Designing a nanobody against a putative ComF operon protein

The target is a putative ComF operon protein from Carboxydothermus, possibly a single domain of it: MPVLRNYTEEVVDEILQEILPTQDVCKCERCLLDIKAIALNQLPPKYVVTDKGEVITRLNFTKIADRTEVLTAVLRAIDKVKKNPSH

The starting nanobody, numbered sequentially along its chain: QVQLVESGGGLAKPGGSLRLSCVATGTVRNVLVRGWYRQAPGKDRELVAEIWLRGTIYYADSVKGRFTISRDDAKNAVYLQMSDLKSEDTAVYYCNIIILVHYSDGTTYDQYWGQGTRVTVSS

The two are predicted to dock like this:
């Protein structure tokens, strides 16, 4: 069964998993969703159609510009929520 | 200041092996990711392999099963073991790191590149 996926969202999730343990920011469900939303609103979506359960090899994440663009957006989002927690 | 020094490049025959090393000197803290990129003549620089802070490893599809990235945090080093080399692996290989930099009003990152080590695979 085909599903629509946004690779940008998946990359943000991966980077958050790496970065959040290094950050002094509230990690409650609402704050984490707010961080993710802020970051995603700064990034272009990359929609693809895959079969359900299909493992996606990395998108353009391997390009230097794409990785640092996502990293910048995530760090800015964390800083925003750090200053103004959503809870 | 962080300086990256690559070594281990050279000439190989198809099917051969090489091991690249990259050692960081200077003050190295808060490393988020270490990686290897390559650039063949007339082509864009592309990711080969990277290893992230938590140990997650990614490989380009073209090198999966043939290349292995590893690190030695005590030596501030990252390695690329290249096996079953092919002519399309010919490129200049660059070491890359990203570190997190904490300021009072936020966190940013710095990125560092080595000068590159040439790998040539020819029959």

Every structure here is a computed model, and every outcome is a prediction drawn from those models rather than a measurement.

What happens if the nanobody receives V33D/Y109E, in CDR1 and CDR3? It ranks far worse, and the starting design remains the current lead. V33 only grazed target R67, while Y109 lay against target T68 and L71. The variant has no reliable placement, but a carboxylate is plausibly a poor replacement for a ring covering a leucine.

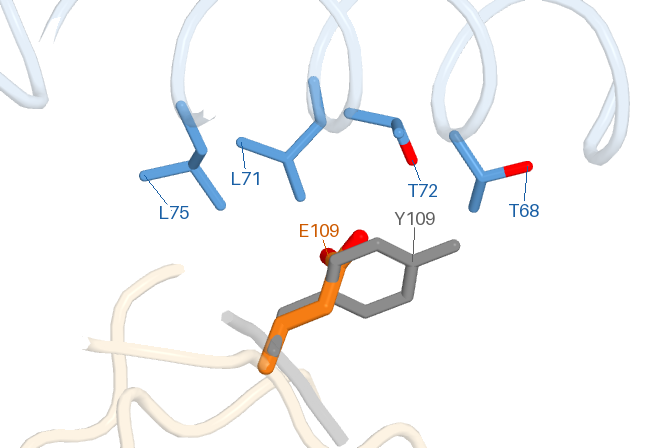
Y109E laid onto the earlier pose near target T68, L71, T72 and L75, with the old side chain gray, the new orange and target residues blue. In every panel, a dashed line is a polar contact in that particular model; some don't hold up in repeat predictions, and the text doesn't count them.

How about R54K/L100F/T107N? Predicted binding is much weaker, and the model cannot settle on a complex. In CDR2, R54 hydrogen-bonded to the backbone at target Q17 and to E18. In CDR3, L100 touched target T22 and L75, and T107 bonded to Q23 and D79. Similar chemistry in a different shape may not preserve such contacts.

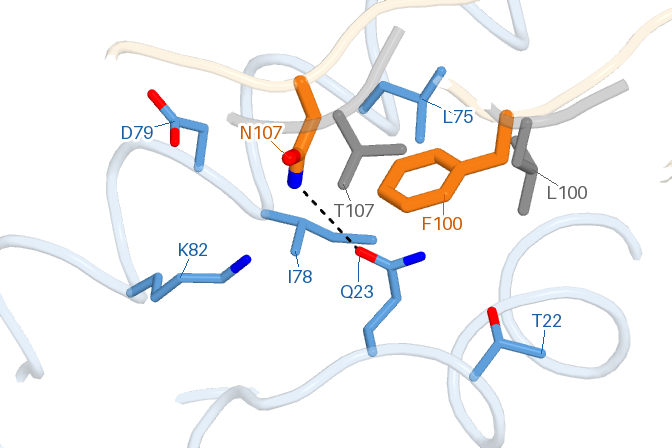
T107N and L100F near target T22, Q23, L75 and D79.

Suppose tyrosine and valine trade places, as V33Y/Y58V? This ranks better and becomes the current lead. Y33 packs against target R67, which valine hardly reached, and Y109 gains a hydrogen bond to target T72. Binder position 58 gives up its bond to target E14 and its packing on target R58. A ring along the arginine may outweigh those losses, though neither substitution is tested alone.

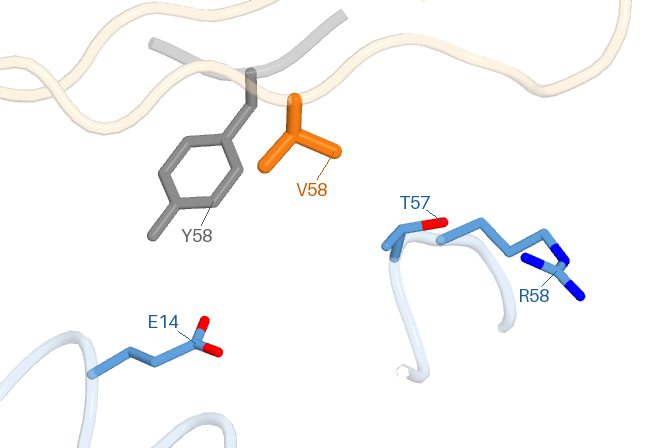
Y58V near target E14, T57 and R58.

What of L32F/I98L/L100M, all hydrophobic exchanges? The predicted loss is large, with no dependable pose. L32 sat against target I19 and L71, I98 skimmed I64, T68 and L71, and L100 rested on T22. This largely nonpolar surface may select for shape as well as hydrophobicity.

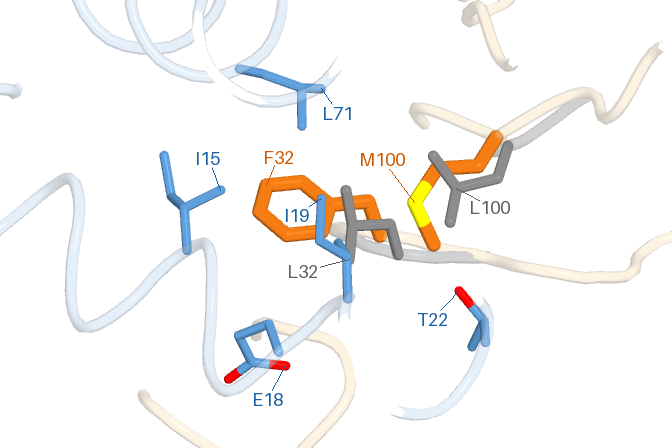
L32F and L100M near target I15, I19, T22 and L71.

Where does L32K/E50Q take us? It is far inferior by the score, and its placement is uncertain. Lysine brings a charge to where L32 met target I19 and L71, while glutamine removes the charge behind the salt bridge from E50 in CDR2 to target R67. Either could be costly.

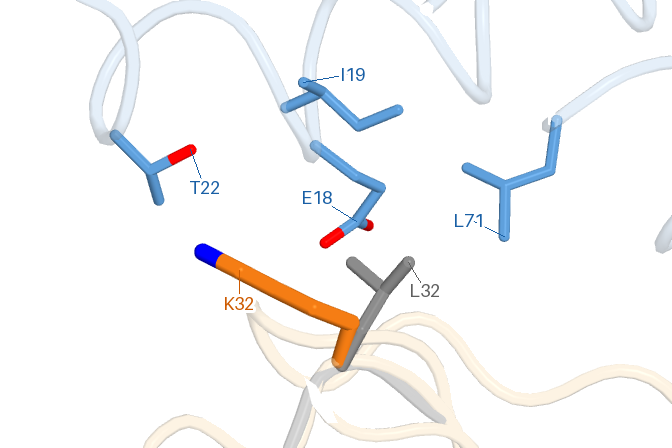
L32K laid onto the earlier pose near target E18, I19, T22 and L71.

And E50K/R54H/T107R? The trio is predicted to be severely damaging, and no credible complex emerges. K50 would face target R67 with a like charge. Histidine lacks the reach of R54 toward target Q17, and arginine is much bulkier than the T107 that fitted against target Q23 and L75.

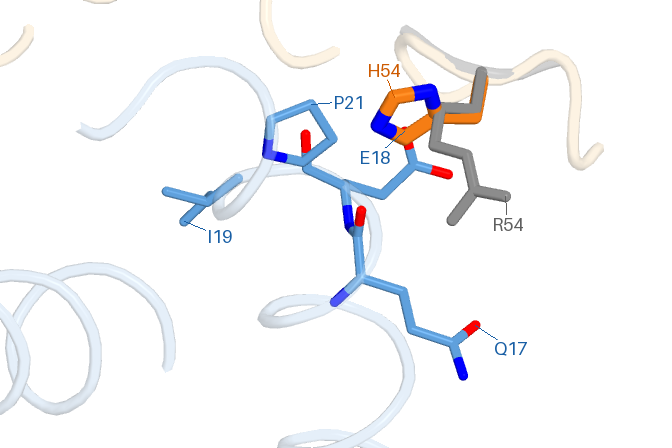
R54H laid onto the earlier pose near target Q17, E18, I19 and P21.

What do two phenylalanines, R54F/Y109F, do? They rank far worse, leaving the binding geometry unresolved. Phenylalanine's side chain can make neither the hydrogen bond from R54 to target Q17 nor the one from Y109 to target T72. This trial cannot tell us which matters more.

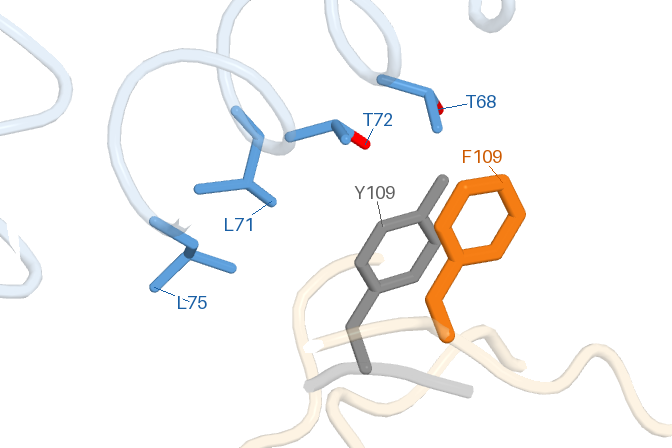
Y109F near target T68, L71, T72 and L75.

How does E50Y/D105H fare? Predicted binding is weaker, so the current lead stands. Y50 packs on target R67 and hydrogen-bonds to E14, but the salt bridge is gone. W52 shifts from target R67 toward E14, and L53 loses its backbone bond to E18. Position 105 only brushes target D79 either way, which points to position 50 as the likelier cause.

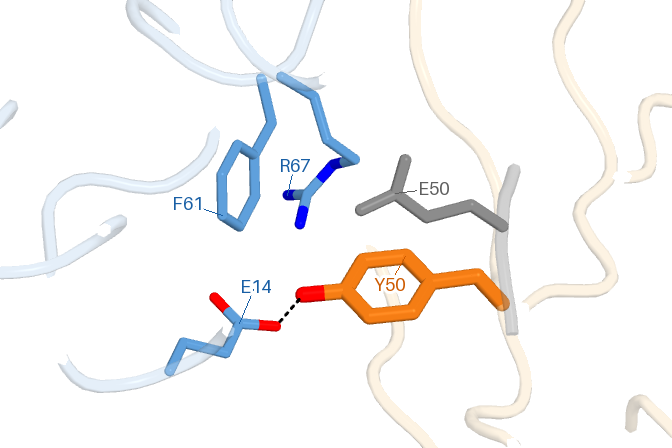
E50Y near target E14, F61 and R67.

What follows from V58P/Y109H? A large predicted loss, without a trustworthy pose. V58 had little contact with the target, but proline could distort the nanobody's strand there. Histidine offers a smaller, more polar ring where Y109 covered target T68 and L71.

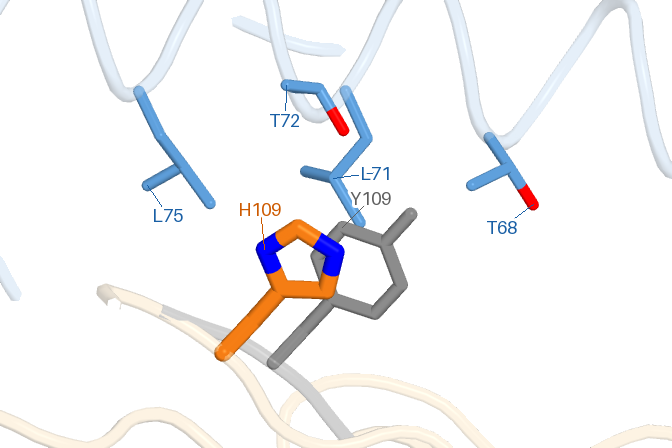
Y109H near target T68, L71, T72 and L75.

How will L53Y/R54G/N96D rank? Far worse, although here a pose is available to inspect. Y53 finds target T22, but the hydrogen bonds from positions 53 and 54 to target Q17 and E18 disappear. D96 makes no lasting contact, W52 leaves target R67, and T107 loses target Q23. The pattern suggests that CDR2's grip on this helix steadies the wider interface.

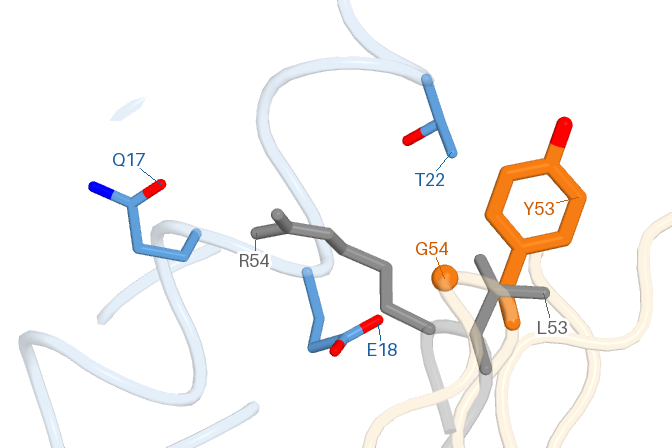
R54G and L53Y near target Q17, E18 and T22.

Now consider L53I/L100F/G106A: what changes? Predicted binding is far weaker, and the nanobody cannot be placed with confidence. L53 bonded to target E18 through its backbone, L100 lay on T22, and G106 skirted D79. Branching or added bulk might disturb these loops, but the old contacts single out no cause.

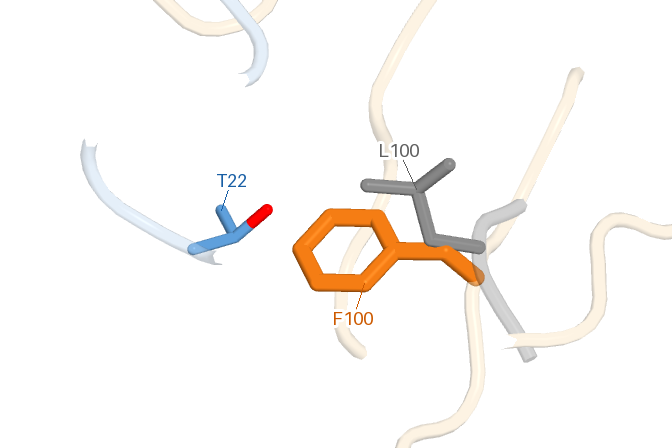
L100F laid onto the earlier pose near target T22.

What about R54N/L100W/H102T? This variant is far inferior by the score, with no convincing pose. Asparagine may be too short to reach target Q17 as R54 did, and tryptophan may crowd target T22. H102 was only at the fringe of target T22 and Q23.

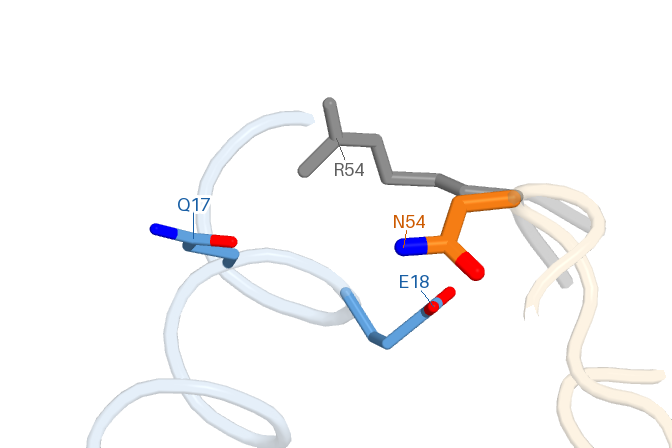
R54N laid onto the earlier pose near target Q17 and E18.

What is the effect of W52K/L53Y/H102G? It is predicted to be very damaging, and the arrangement of the partners is left in doubt. W52 in CDR2 spanned target I15, E18 and R67. Lysine loses that broad surface and would bring positive charge near R67, though the other two substitutions may contribute.

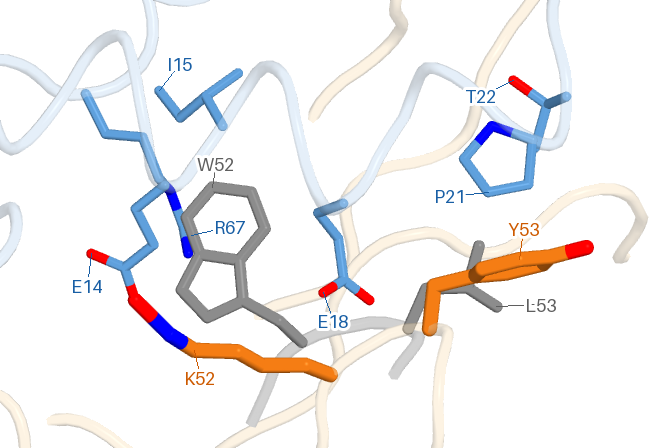
W52K and L53Y near target I15, E18, T22 and R67.

Staying within CDR3, what does H102Y/Y103S/Y109F give? A predicted gain, and a new current lead. F109 keeps the packing on target T68 and L71 and now leans on T72 without a hydrogen bond. L100 takes over target I19 from L32. Y102 remains peripheral and S103 has no steady contact, so the gain is hard to explain. Still, the hydroxyl at 109 appears dispensable, turning suspicion toward R54F in the earlier phenylalanine pair.

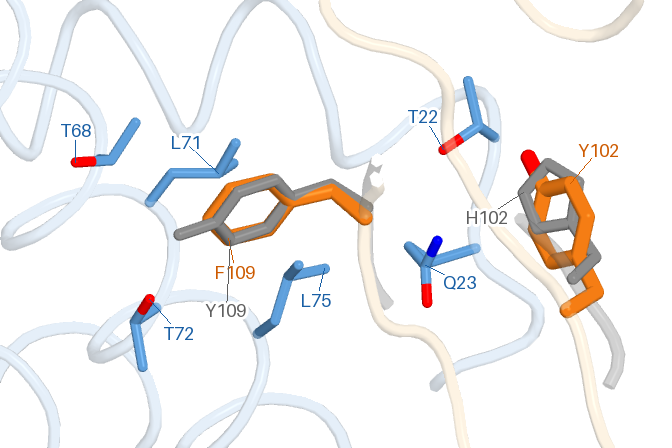
Y109F and H102Y near target T22, Q23, T68, L71 and T72.

What if the hydroxyl returns alongside a new leucine, as F109Y/Q111L? The pair is predicted to be advantageous and becomes the current lead. In CDR3, L111 packs against target I64, which glutamine only grazed, and framework residues Y37 and D44 gain contact with target K63. Y109 covers target T68 and L71 without regaining its bond to T72, so the leucine's nonpolar contact is the more plausible source of the gain.

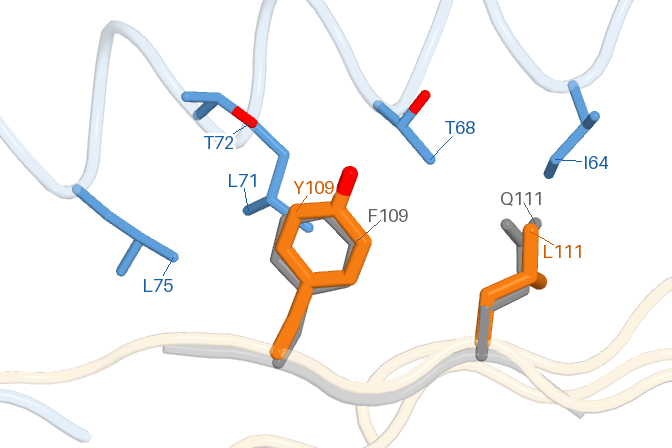
F109Y and Q111L near target I64, T68, L71 and T72.

And what comes of Y33V/Y102F? It ranks worse and is set aside. F102 gains packing on target T22, but V33 loses the tyrosine's hold on target I64 and R67. Also gone are the contacts of Y37 with target K63, W52 with R67, and L100 with I19. This fits the earlier hint that Y33 helps, again without isolating it.

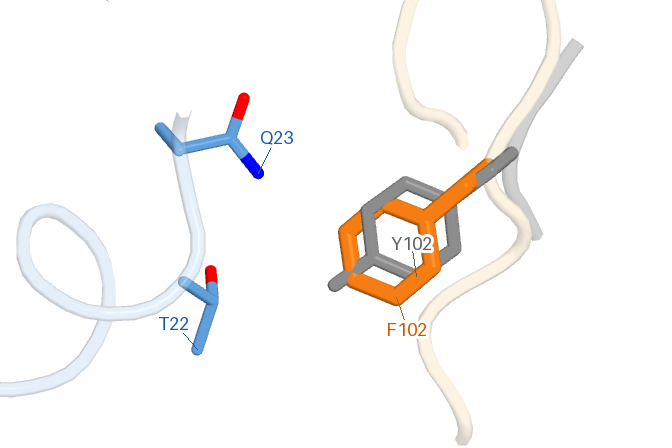
Y102F near target T22 and Q23.

The best design overall carries V33Y/Y58V/H102Y/Y103S/Q111L. It ranks far better than the start, and its interface is modeled with confidence.

Its sequence is: QVQLVESGGGLAKPGGSLRLSCVATGTVRNVLYRGWYRQAPGKDRELVAEIWLRGTIVYADSVKGRFTISRDDAKNAVYLQMSDLKSEDTAVYYCNIIILVYSSDGTTYDLYWGQGTRVTVSS

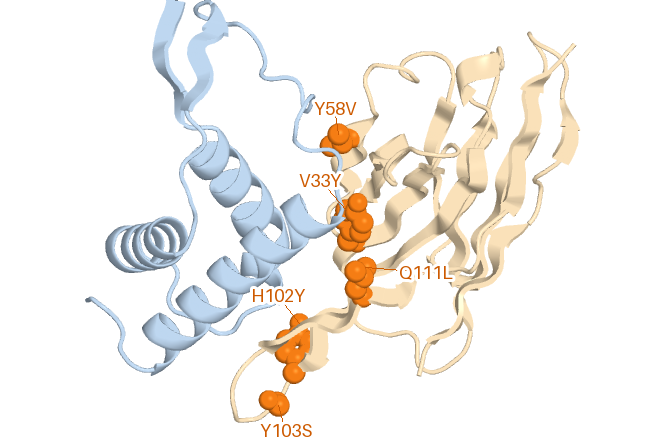
The whole final complex, with the target pale blue, the binder pale orange and side chains that differ from the start as orange spheres.

So what does this target want from a binder? The predictions favor surrounding target R67 with an acid at binder position 50 and aromatic rings at 33 and 52. They favor keeping the CDR2 hydrogen bonds to target Q17 and E18, made by L53, R54 and T56. Target I19, T22 and L71 suit aliphatic side chains, here L32, I98 and L100, while target T68 and L71 take tyrosine or phenylalanine at 109. Target I64 suits nonpolar cover from L111 and W113, with binder D44 pairing with the neighboring K63. At the other edge, the small polar T107 meets target Q23, L75 and D79.

The predictions argue against replacing R54, removing the charge of E50, reshaping L32 or L100, and putting charged side chains at 32, 52 or 109. Because every trial combined substitutions, these are patterns across variants rather than proven effects of single residues.